# Side-chain swaps in an antibody Fv against an archaeal NikR domain

The binder, an antibody Fv, covers a surface of helices, strand edges and loops on the nickel-binding C-terminal domain of an archaeal NikR protein. This surface mixes acidic side chains with basic, polar and hydrophobic ones. All structures and binding effects here are predicted, and none is measured.

Target sequence: MAASITISYERDATKGQISEIQHSFGDIISTFLHAHVDEDYCLEVIVVKGEADTIRKLVDAFRTNEYISQIKVSILKTPKKPST

Starting design: VH: QVQLQESGPGLVKPSETLSLTCTVSGGSISDDDDVWGWIRQPPGKGLEWIGSILGSGSTFYNPSLKSRVTISVDTSKNQFSLKMNSMTAADTAVYYCARVGYFYRYGRLVRERSLFEYWGQGTLVTVSS VL: QSALTQPPSVSGAPGQRVAISCTGSSADIAVRSRKHWYQQLPRTAPKLLIYGNTKRPSGVPDRFSGSQSGTSASLVITGLQPEDEADYFCQSSDFLAITWVFGTGTKVTVL

Predicted starting complex, target first:
């Protein structure tokens, strides 16, 4: 399963929480893009590949995190073709 | 404005299951990113977080209660619910439902995911024979 | 289980300053996270008083202020009023365990 997770978060001194979450899910993170939106917010696009359950746990960790302003998730499930 | 109202029985017999519903008005429960919570307060005591649910349906429970708590959401009724099995006298408390808050930060309206801004009035649940 | 410890009670005369601490183990993620404070008047639901350590929602008087230094957070009430007699709770969260944690609570008595 693959997904892209777009997050915006506060740029204050506690950015370490976002990094700590990403470190905890390092096995599914393929790459990420980081950009400064302005003085107060960062934007990241995180590309993940792995088990659906593990990806969901990462999304849940962001959806409940005190520094995350916005989150958008695009999940790609490859449909299993019927057996013939 | 968002308003929350708890409903359910005020009296539960020991060993039975408590079932409470929180009805949401003035807003929608359907946003996957909103946090909804159940908190209780035994008479004369402090607040205890029971569990939370995201609009997406993901649930999180207080580890001390996890084995007997289920929280669910029904977006078609704009409600979320608490079930707590094996009730005892120690579970006598006021039960509150609550919602995450939204505040202006740096000129934007943002979700404060780690707090509860909107609270129901609370409903007293007494566990007695 | 994480614990946020508050004094059981504090008291002051009208016009005085009272402070309420919120502390715990430095190993606890919830103790190191942002603190929020709630006021609970008798027989009412909790009301958010301070959020994000220091911020006041609209309608909260500026005699209420919050701070955090390391593993200790504090709520200060200056110019204590009779209507400030209530229970006060700190609250935070653990971003890895995905839990919400309330402090033990403090009763403020106005003498």
């Amino acid at each position: 399963m693959a997904a892209s997770i777009t997050i915006s978060y506060e740029r204050d001194a506690t950015k370490g929480q976002i990094s700590e979450i990403q470190h905890s899910f390092g096995d599914i993170i393929s790459t990420f893009l980081h950009a400064h939106v302005d003085e107060d917010y960062c934007l990241e696009v995180i590309v993940v590949k792995g088990e659906a359950d593990t990806i969901r746990k990462l999304v849940d960790a962001f959806r409940t995190n005190e520094y995350i302003s916005q989150i958008k998730v695009s999940i790609l499930k490859t449909p299993k073709k019927p057996s013939t | 404005q968002v308003q929350l109202q708890e409903s359910g029985p005020g009296l539960v017999k020991p060993s039975e299951t408590l079932s409470l519903t929180c009805t949401v008005s003035g807003g929608s429960i359907s946003d996957d990113d909103d946090v909804w919570g159940w908190i209780r307060q035994p008479p004369g005591k402090g607040l205890e977080w029971i569990g939370s649910i995201l609009g997406s349906g993901s649930t999180f429970y207080n580890p001390s209660l996890k084995s007997r708590v289920t929280i669910s959401v029904d977006t078609s009724k704009n409600q979320f619910s608490l079930k707590m099995n094996s009730m005892t006298a120690a579970d006598t408390a006021v039960y509150y439902c609550a919602r995450v808050g939204y505040f202006y930060r740096y000129g934007r309206l943002v979700r404060e995911r780690s707090l509860f801004e909107y609270w129901g009035q609370g409903t007293l649940v007494t566990v007695s024979s | 289980q994480s614990a946020l410890t508050q004094p059981p009670s504090v008291s002051g005369a009208p016009g005085q300053r009272v402070a309420i601490s919120c502390t715990g183990s430095s190993a606890d993620i919830a103790v190191r996270s942002r603190k929020h404070w709630y006021q609970q008047l008798p027989r009412t639901a909790p009301k958010l008083l301070i959020y994000g350590n220091t911020k006041r929602p609209s309608g909260v008087p500026d005699r209420f202020s919050g701070s955090q230094s390391g593993t200790s957070a504090s709520l200060v009430i200056t110019g204590l009023q009779p209507e400030d007699e209530a229970d006060y709770f700190c609250q935070s969260s653990d971003f890895l365990a995905i839990t919400w944690v309330f402090g033990t609570g403090t009763k403020v008595t106005v003498l």

Numbering is sequential along each chain. Each design is made from the parent, the best design so far, and compared with it.

## 1. Heavy-chain V35E/R113Y

Heavy-chain V35 (CDR-H1) grazes target R63. Heavy-chain R113 (CDR-H3) hydrogen-bonds to the target backbone at R63, I68 and S69 and lies against R63, T64, N65 and I68. Predicted affinity for V35E/R113Y is severely compromised, and no reliable pose emerges. Tyrosine probably cannot reproduce arginine's backbone bonds, though V35E may also contribute.

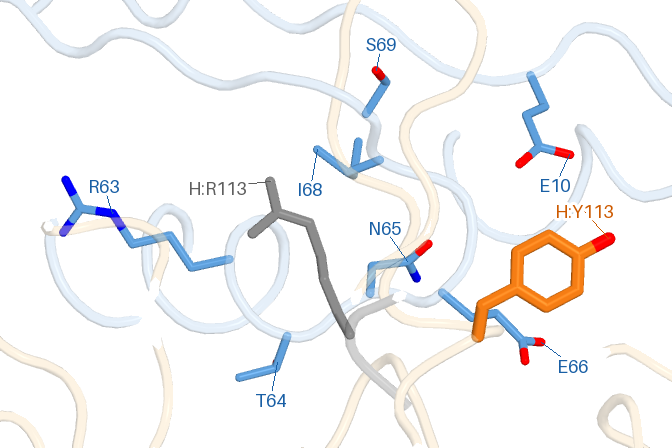
Heavy-chain R113Y laid onto the parent's pose near target R63, T64, I68 and S69, with the old side chain gray, the new one orange and target residues blue. In every panel, a dashed line is a polar contact in that particular model; a bond that most other predictions lack is treated as absent in the text.

## 2. Heavy-chain E117F

Heavy-chain E117 (CDR-H3) has no lasting contact with the target. The E117F variant is predicted to be a stronger binder and becomes the parent. Phenylalanine makes no lasting contact either, so the interface does not explain the gain.

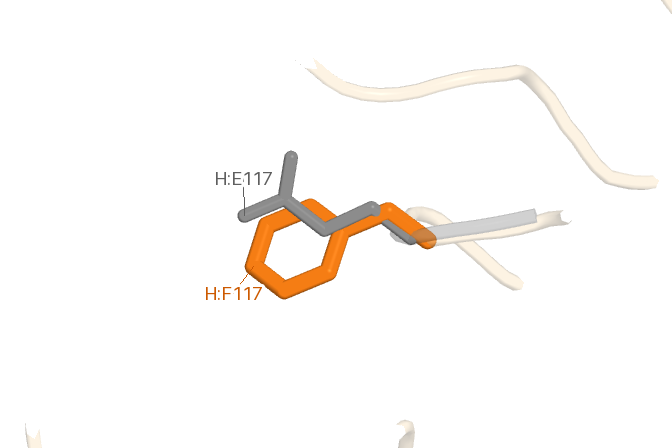
Heavy-chain E117F, with no target residue close enough to draw.

## 3. Heavy-chain S58A, light-chain L96I

Heavy-chain S58 (CDR-H2) hydrogen-bonds to target D60, and light-chain L96 (CDR-L3) brushes target E20, I21 and S24. S58A/L96I produces much looser modelled binding than the parent. Isoleucine settles against target I21, but alanine only skims D60. The lost hydrogen bond is a plausible cause, although neither swap is tested alone.

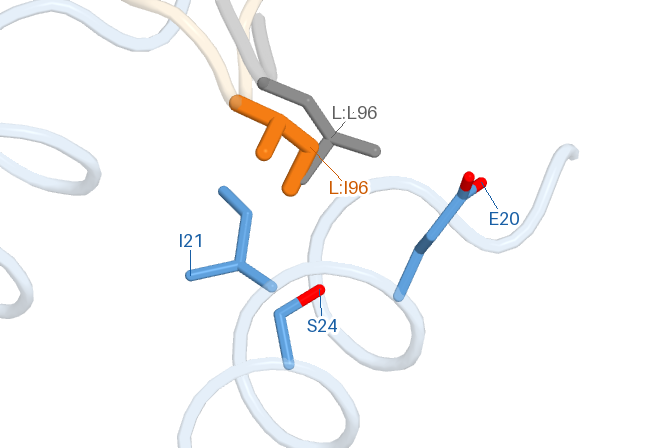
Light-chain L96I beside target E20, I21 and S24.

## 4. Heavy-chain Y106D

Heavy-chain Y106 (CDR-H3) rests on target D40 and Y41. Set against the parent, Y106D is far inferior in predicted binding. The swap removes the ring and puts a negative charge near target D40, so lost packing and repulsion probably both count.

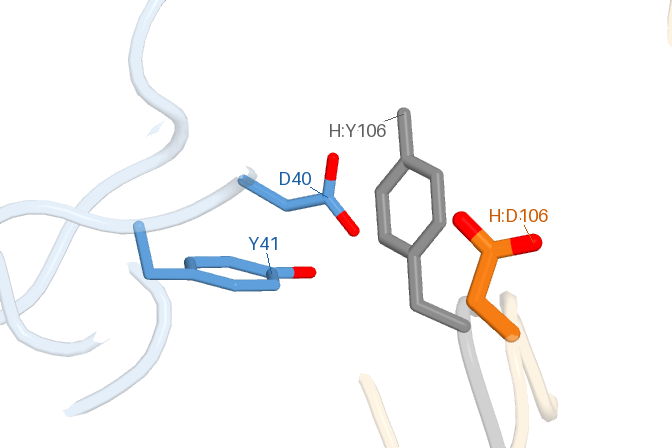
Heavy-chain Y106D beside target D40 and Y41.

## 5. Light-chain S33L/R34G

In CDR-L1, light-chain S33 lightly touches target Q17 and E66. Light-chain R34 forms a salt bridge with target E10, hydrogen-bonds to E66 and lies along E66 and Y67. Computed affinity for S33L/R34G is badly compromised, and the pose is uncertain. Losing the arginine side chain likely matters most, but the swaps are not separated.

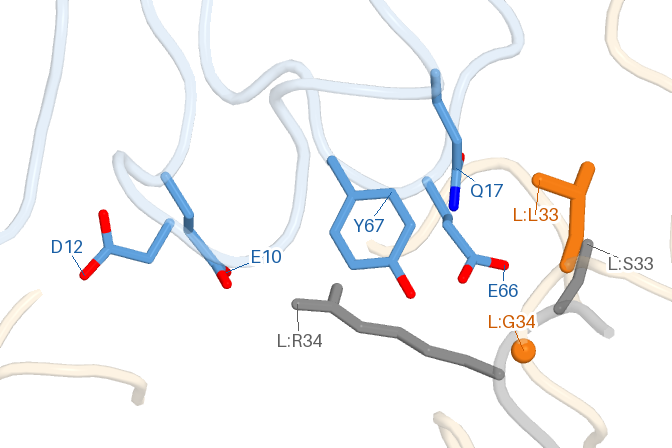
Light-chain S33L/R34G near target E10, Q17, E66 and Y67.

## 6. Heavy-chain F60K

Heavy-chain F60 (CDR-H2) lies against target D60 and T64. The F60K variant is expected to be a much weaker binder than the parent, and it has no dependable pose. Although lysine could pair with the aspartate, a flexible chain seems a poor substitute for a flat ring here.

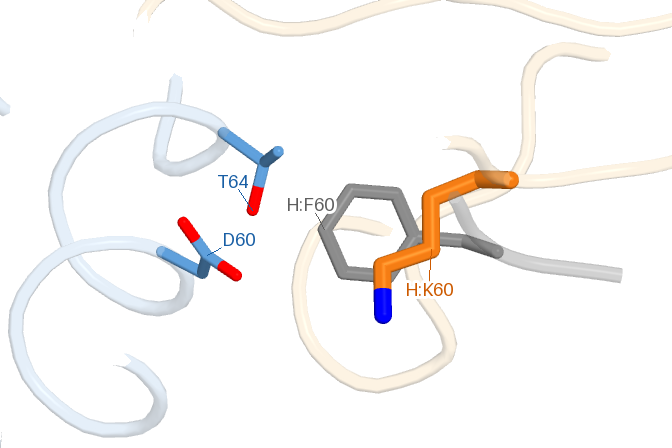
Heavy-chain F60K beside target D60 and T64.

## 7. Heavy-chain L54K

Heavy-chain L54 (CDR-H2) nestles against target D60, R63 and T64. L54K produces far looser predicted binding, with no trustworthy pose. A charge is probably costly where leucine covers the helix.

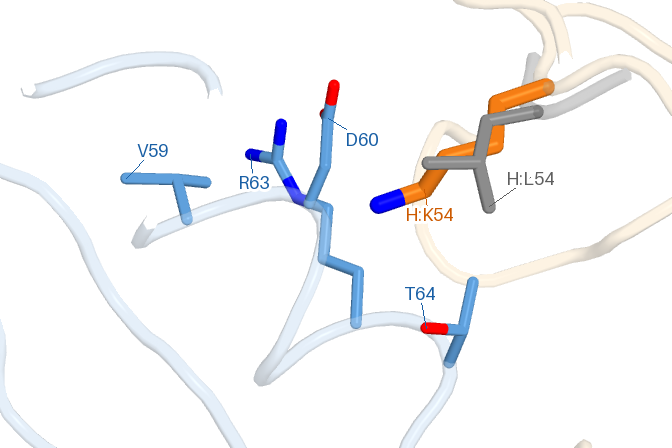
Heavy-chain L54K laid onto the parent's pose near target D60, R63 and T64.

## 8. Heavy-chain S58G/R108N

Heavy-chain S58 bonds to target D60, while heavy-chain R108 (CDR-H3) pairs with target D38 and leans on Y41. Against the parent, S58G/R108N is far inferior in modelled binding, and its placement is unresolved. Glycine lacks the hydroxyl and asparagine the charge, so either swap could be responsible.

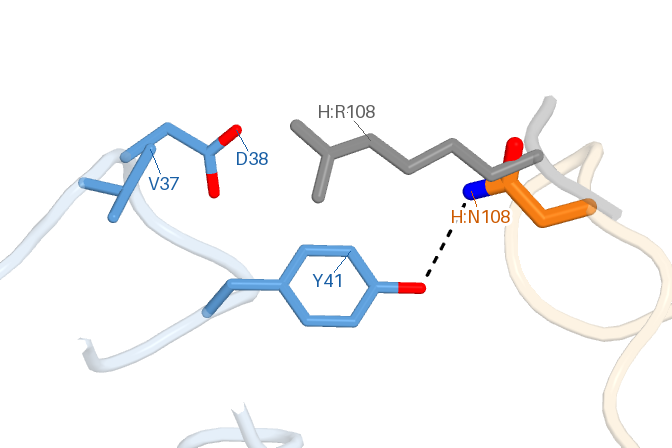
Heavy-chain R108N near target D38 and Y41.

## 9. Heavy-chain S56T

Heavy-chain S56 (CDR-H2) just reaches target R63. Predicted affinity for S56T is essentially unaltered, and the parent stays. Threonine makes the same glancing contact, suggesting that its extra methyl group adds little.

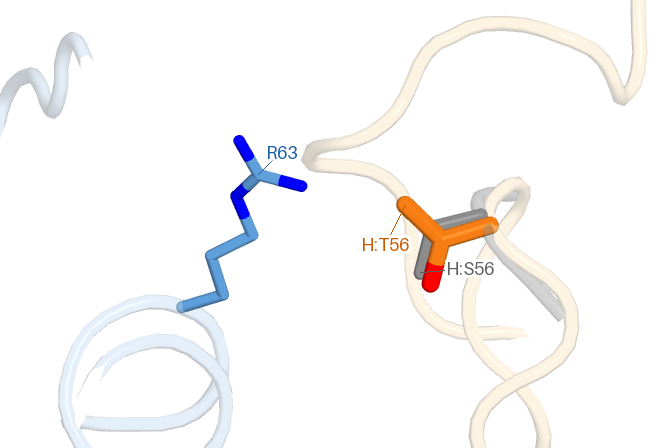
Heavy-chain S56T beside target R63.

## 10. Heavy-chain Y106F, light-chain I29P

Heavy-chain Y106 rests on target D40 and Y41, while light-chain I29 (CDR-L1) makes no steady contact. The Y106F/I29P variant is predicted to be a stronger binder and becomes the parent.

Phenylalanine keeps both contacts and also meets target E10, so the hydroxyl appears dispensable. Proline stays off the target, but nearby light-chain R32 gains a salt bridge with target E20, and light-chain S33 a hydrogen bond to target Q17. Proline may shape this loop, though neither swap can be credited alone.

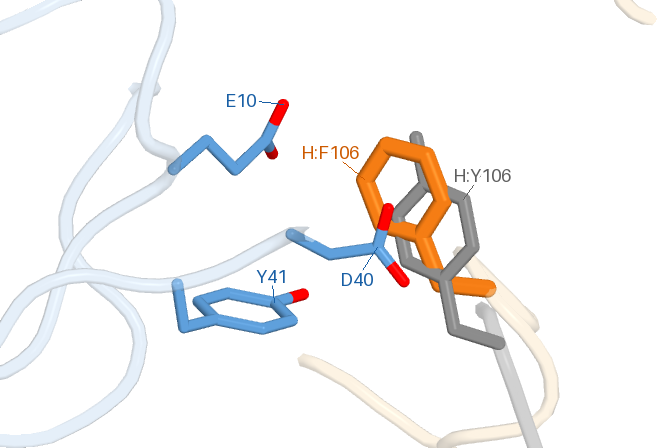
Heavy-chain Y106F beside target E10, D40 and Y41.

## 11. Heavy-chain R113W

Heavy-chain R113 bonds to the target backbone at R63, I68 and S69. R113W produces much looser computed binding than the parent. Tryptophan keeps the R63 bond and contact with R63 and T64, but loses N65, I68 and S69. Arginine's reach and multiple hydrogen-bond donors probably suit this site better than an aromatic ring.

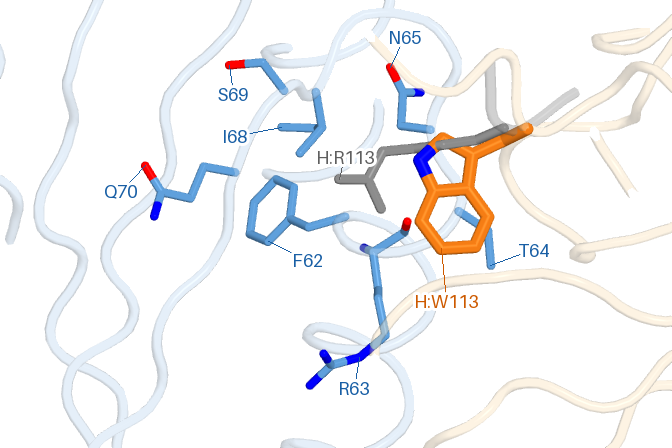
Heavy-chain R113W near target R63, T64, I68 and S69.

## 12. Heavy-chain L54E, light-chain L96D

Heavy-chain L54 contacts target R63 and T64, and light-chain L96 contacts target I21. Predicted binding of L54E/L96D is far inferior to the parent's. The pose shifts: glutamate merely grazes R63, aspartate has no steady contact, and heavy-chain D32 and D33 lose their salt bridges to target R63. Together with L54K, this suggests that heavy-chain position 54 dislikes either charge, though L96D may share the blame.

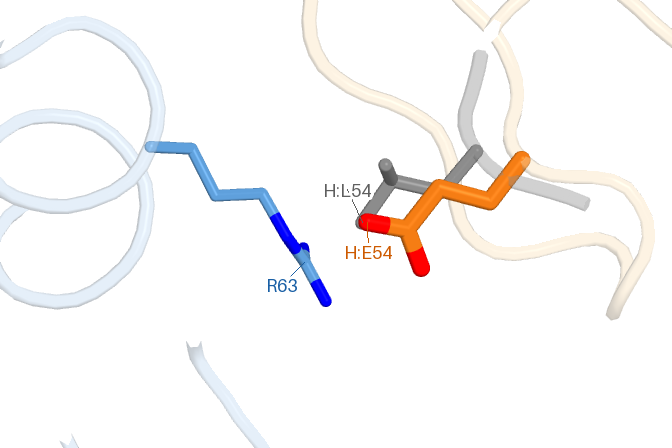
Heavy-chain L54E near target R63, with the parent laid onto the new pose.

## 13. Heavy-chain F60H, light-chain S93H

Heavy-chain F60 lies against target D60 and T64, and light-chain S93 (CDR-L3) skims target E66. Predicted affinity for F60H/S93H is improved, and this design becomes the parent.

Heavy-chain H60 both contacts and hydrogen-bonds to target D60. Light-chain H93 sits against target T64, bonding to its side chain and backbone. Histidine offers a flat ring with polar nitrogens, which plausibly suits this helix, but the two contributions are not separated.

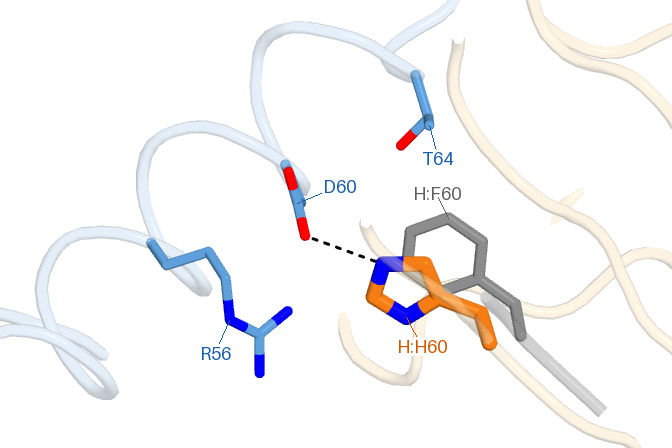
Heavy-chain F60H near target R56, D60 and T64.

## 14. Heavy-chain D32T/S58R

Heavy-chain D32 (CDR-H1) pairs with target R63, and heavy-chain S58 bonds to target D60. The D32T/S58R variant is about the same as the parent in predicted binding and is not kept. Threonine gives up the salt bridge, while arginine forms one with D60 but approaches the like charge of target R56. Gains and losses may cancel.

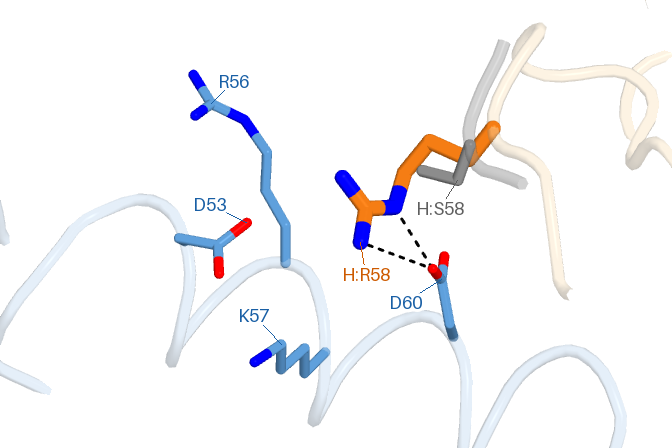
Heavy-chain S58R near target R56 and D60.

## 15. Light-chain R32Y/L96H

Light-chain R32 pairs with target E20, and light-chain L96 touches target I21. R32Y/L96H produces looser modelled binding than the parent. Tyrosine finds no steady partner, and the new histidine bonds to E20 instead of resting on I21. Heavy-chain H60 and light-chain H93 each lose hydrogen bonding to the target. The new bond apparently cannot repay these losses.

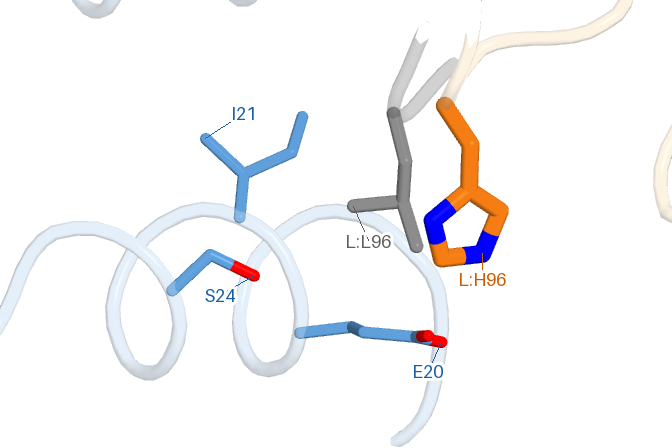
Light-chain L96H beside target E20, I21 and S24.

## 16. Light-chain R32Y/F95S

Light-chain R32 pairs with target E20, and light-chain F95 (CDR-L3) covers target Q17, E20 and I21. Set against the parent, R32Y/F95S is far inferior in computed binding. Tyrosine only brushes target K15, while serine bonds to target Q17 and N65 but leaves E20 and I21. The drop exceeds that of R32Y/L96H, hinting that the phenylalanine ring matters.

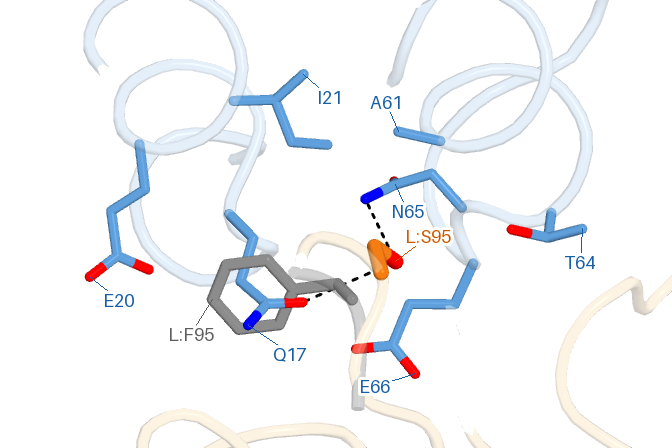
Light-chain F95S near target Q17, E20, I21 and N65.

## 17. Heavy-chain D33W, light-chain L96K

Heavy-chain D33 (CDR-H1) forms a salt bridge with target R63, and light-chain L96 touches target I21. Predicted affinity for D33W/L96K is compromised, so the parent stays. Tryptophan spreads over target R63, I68, Q70 and I71, and lysine pairs with target E20. However, heavy-chain R113 loses its hold on target I68 and S69, possibly because the tryptophan crowds it.

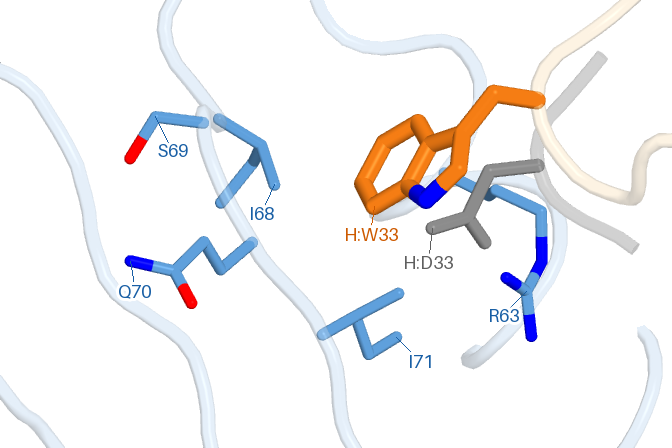
Heavy-chain D33W near target R63, I68, Q70 and I71.

## The final design

Design 13 is the best overall, with a confidently modelled interface and far better predicted binding than the start. It carries heavy-chain F60H/Y106F/E117F and light-chain I29P/S93H.

Final sequence: VH: QVQLQESGPGLVKPSETLSLTCTVSGGSISDDDDVWGWIRQPPGKGLEWIGSILGSGSTHYNPSLKSRVTISVDTSKNQFSLKMNSMTAADTAVYYCARVGYFYRFGRLVRERSLFFYWGQGTLVTVSS VL: QSALTQPPSVSGAPGQRVAISCTGSSADPAVRSRKHWYQQLPRTAPKLLIYGNTKRPSGVPDRFSGSQSGTSASLVITGLQPEDEADYFCQSHDFLAITWVFGTGTKVTVL

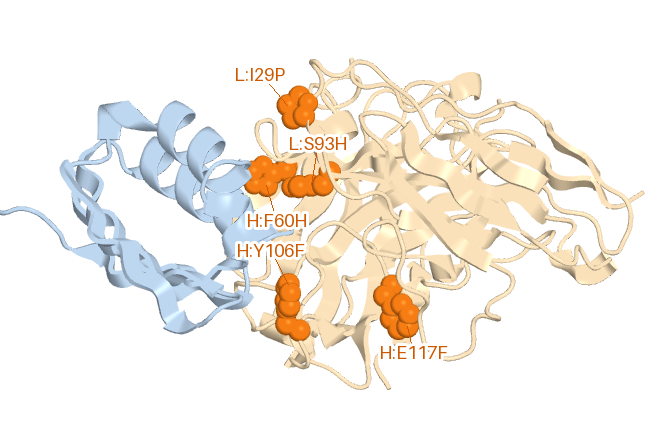
The final complex, with the target pale blue, the binder pale orange and side chains that differ from the start as orange spheres.

## What the target wants

Around target D60, R63 and T64, the predictions favor leucine at heavy-chain 54, a hydrogen-bond donor at heavy-chain 58, and histidines, tested only together, at heavy-chain 60 and light-chain 93. Heavy-chain D32 and D33 complement target R63, and heavy-chain R113 engages the backbone from there to target S69.

The acidic target residues E10, E20, D38 and D40 are met by arginines at heavy-chain 105 and 108 and light-chain 32 and 34. Target Y41 suits an aromatic ring at heavy-chain 106, and target I21 appears to suit light-chain F95 and L96. Heavy-chain E117F and light-chain I29P are retained without touching the target.

The predictions disfavor charge at heavy-chain 54, lysine at heavy-chain 60, aspartate at heavy-chain 106 and aromatic replacements for heavy-chain R113. Paired swaps also caution against trading the hydrophobic contacts on target I21 for polar ones.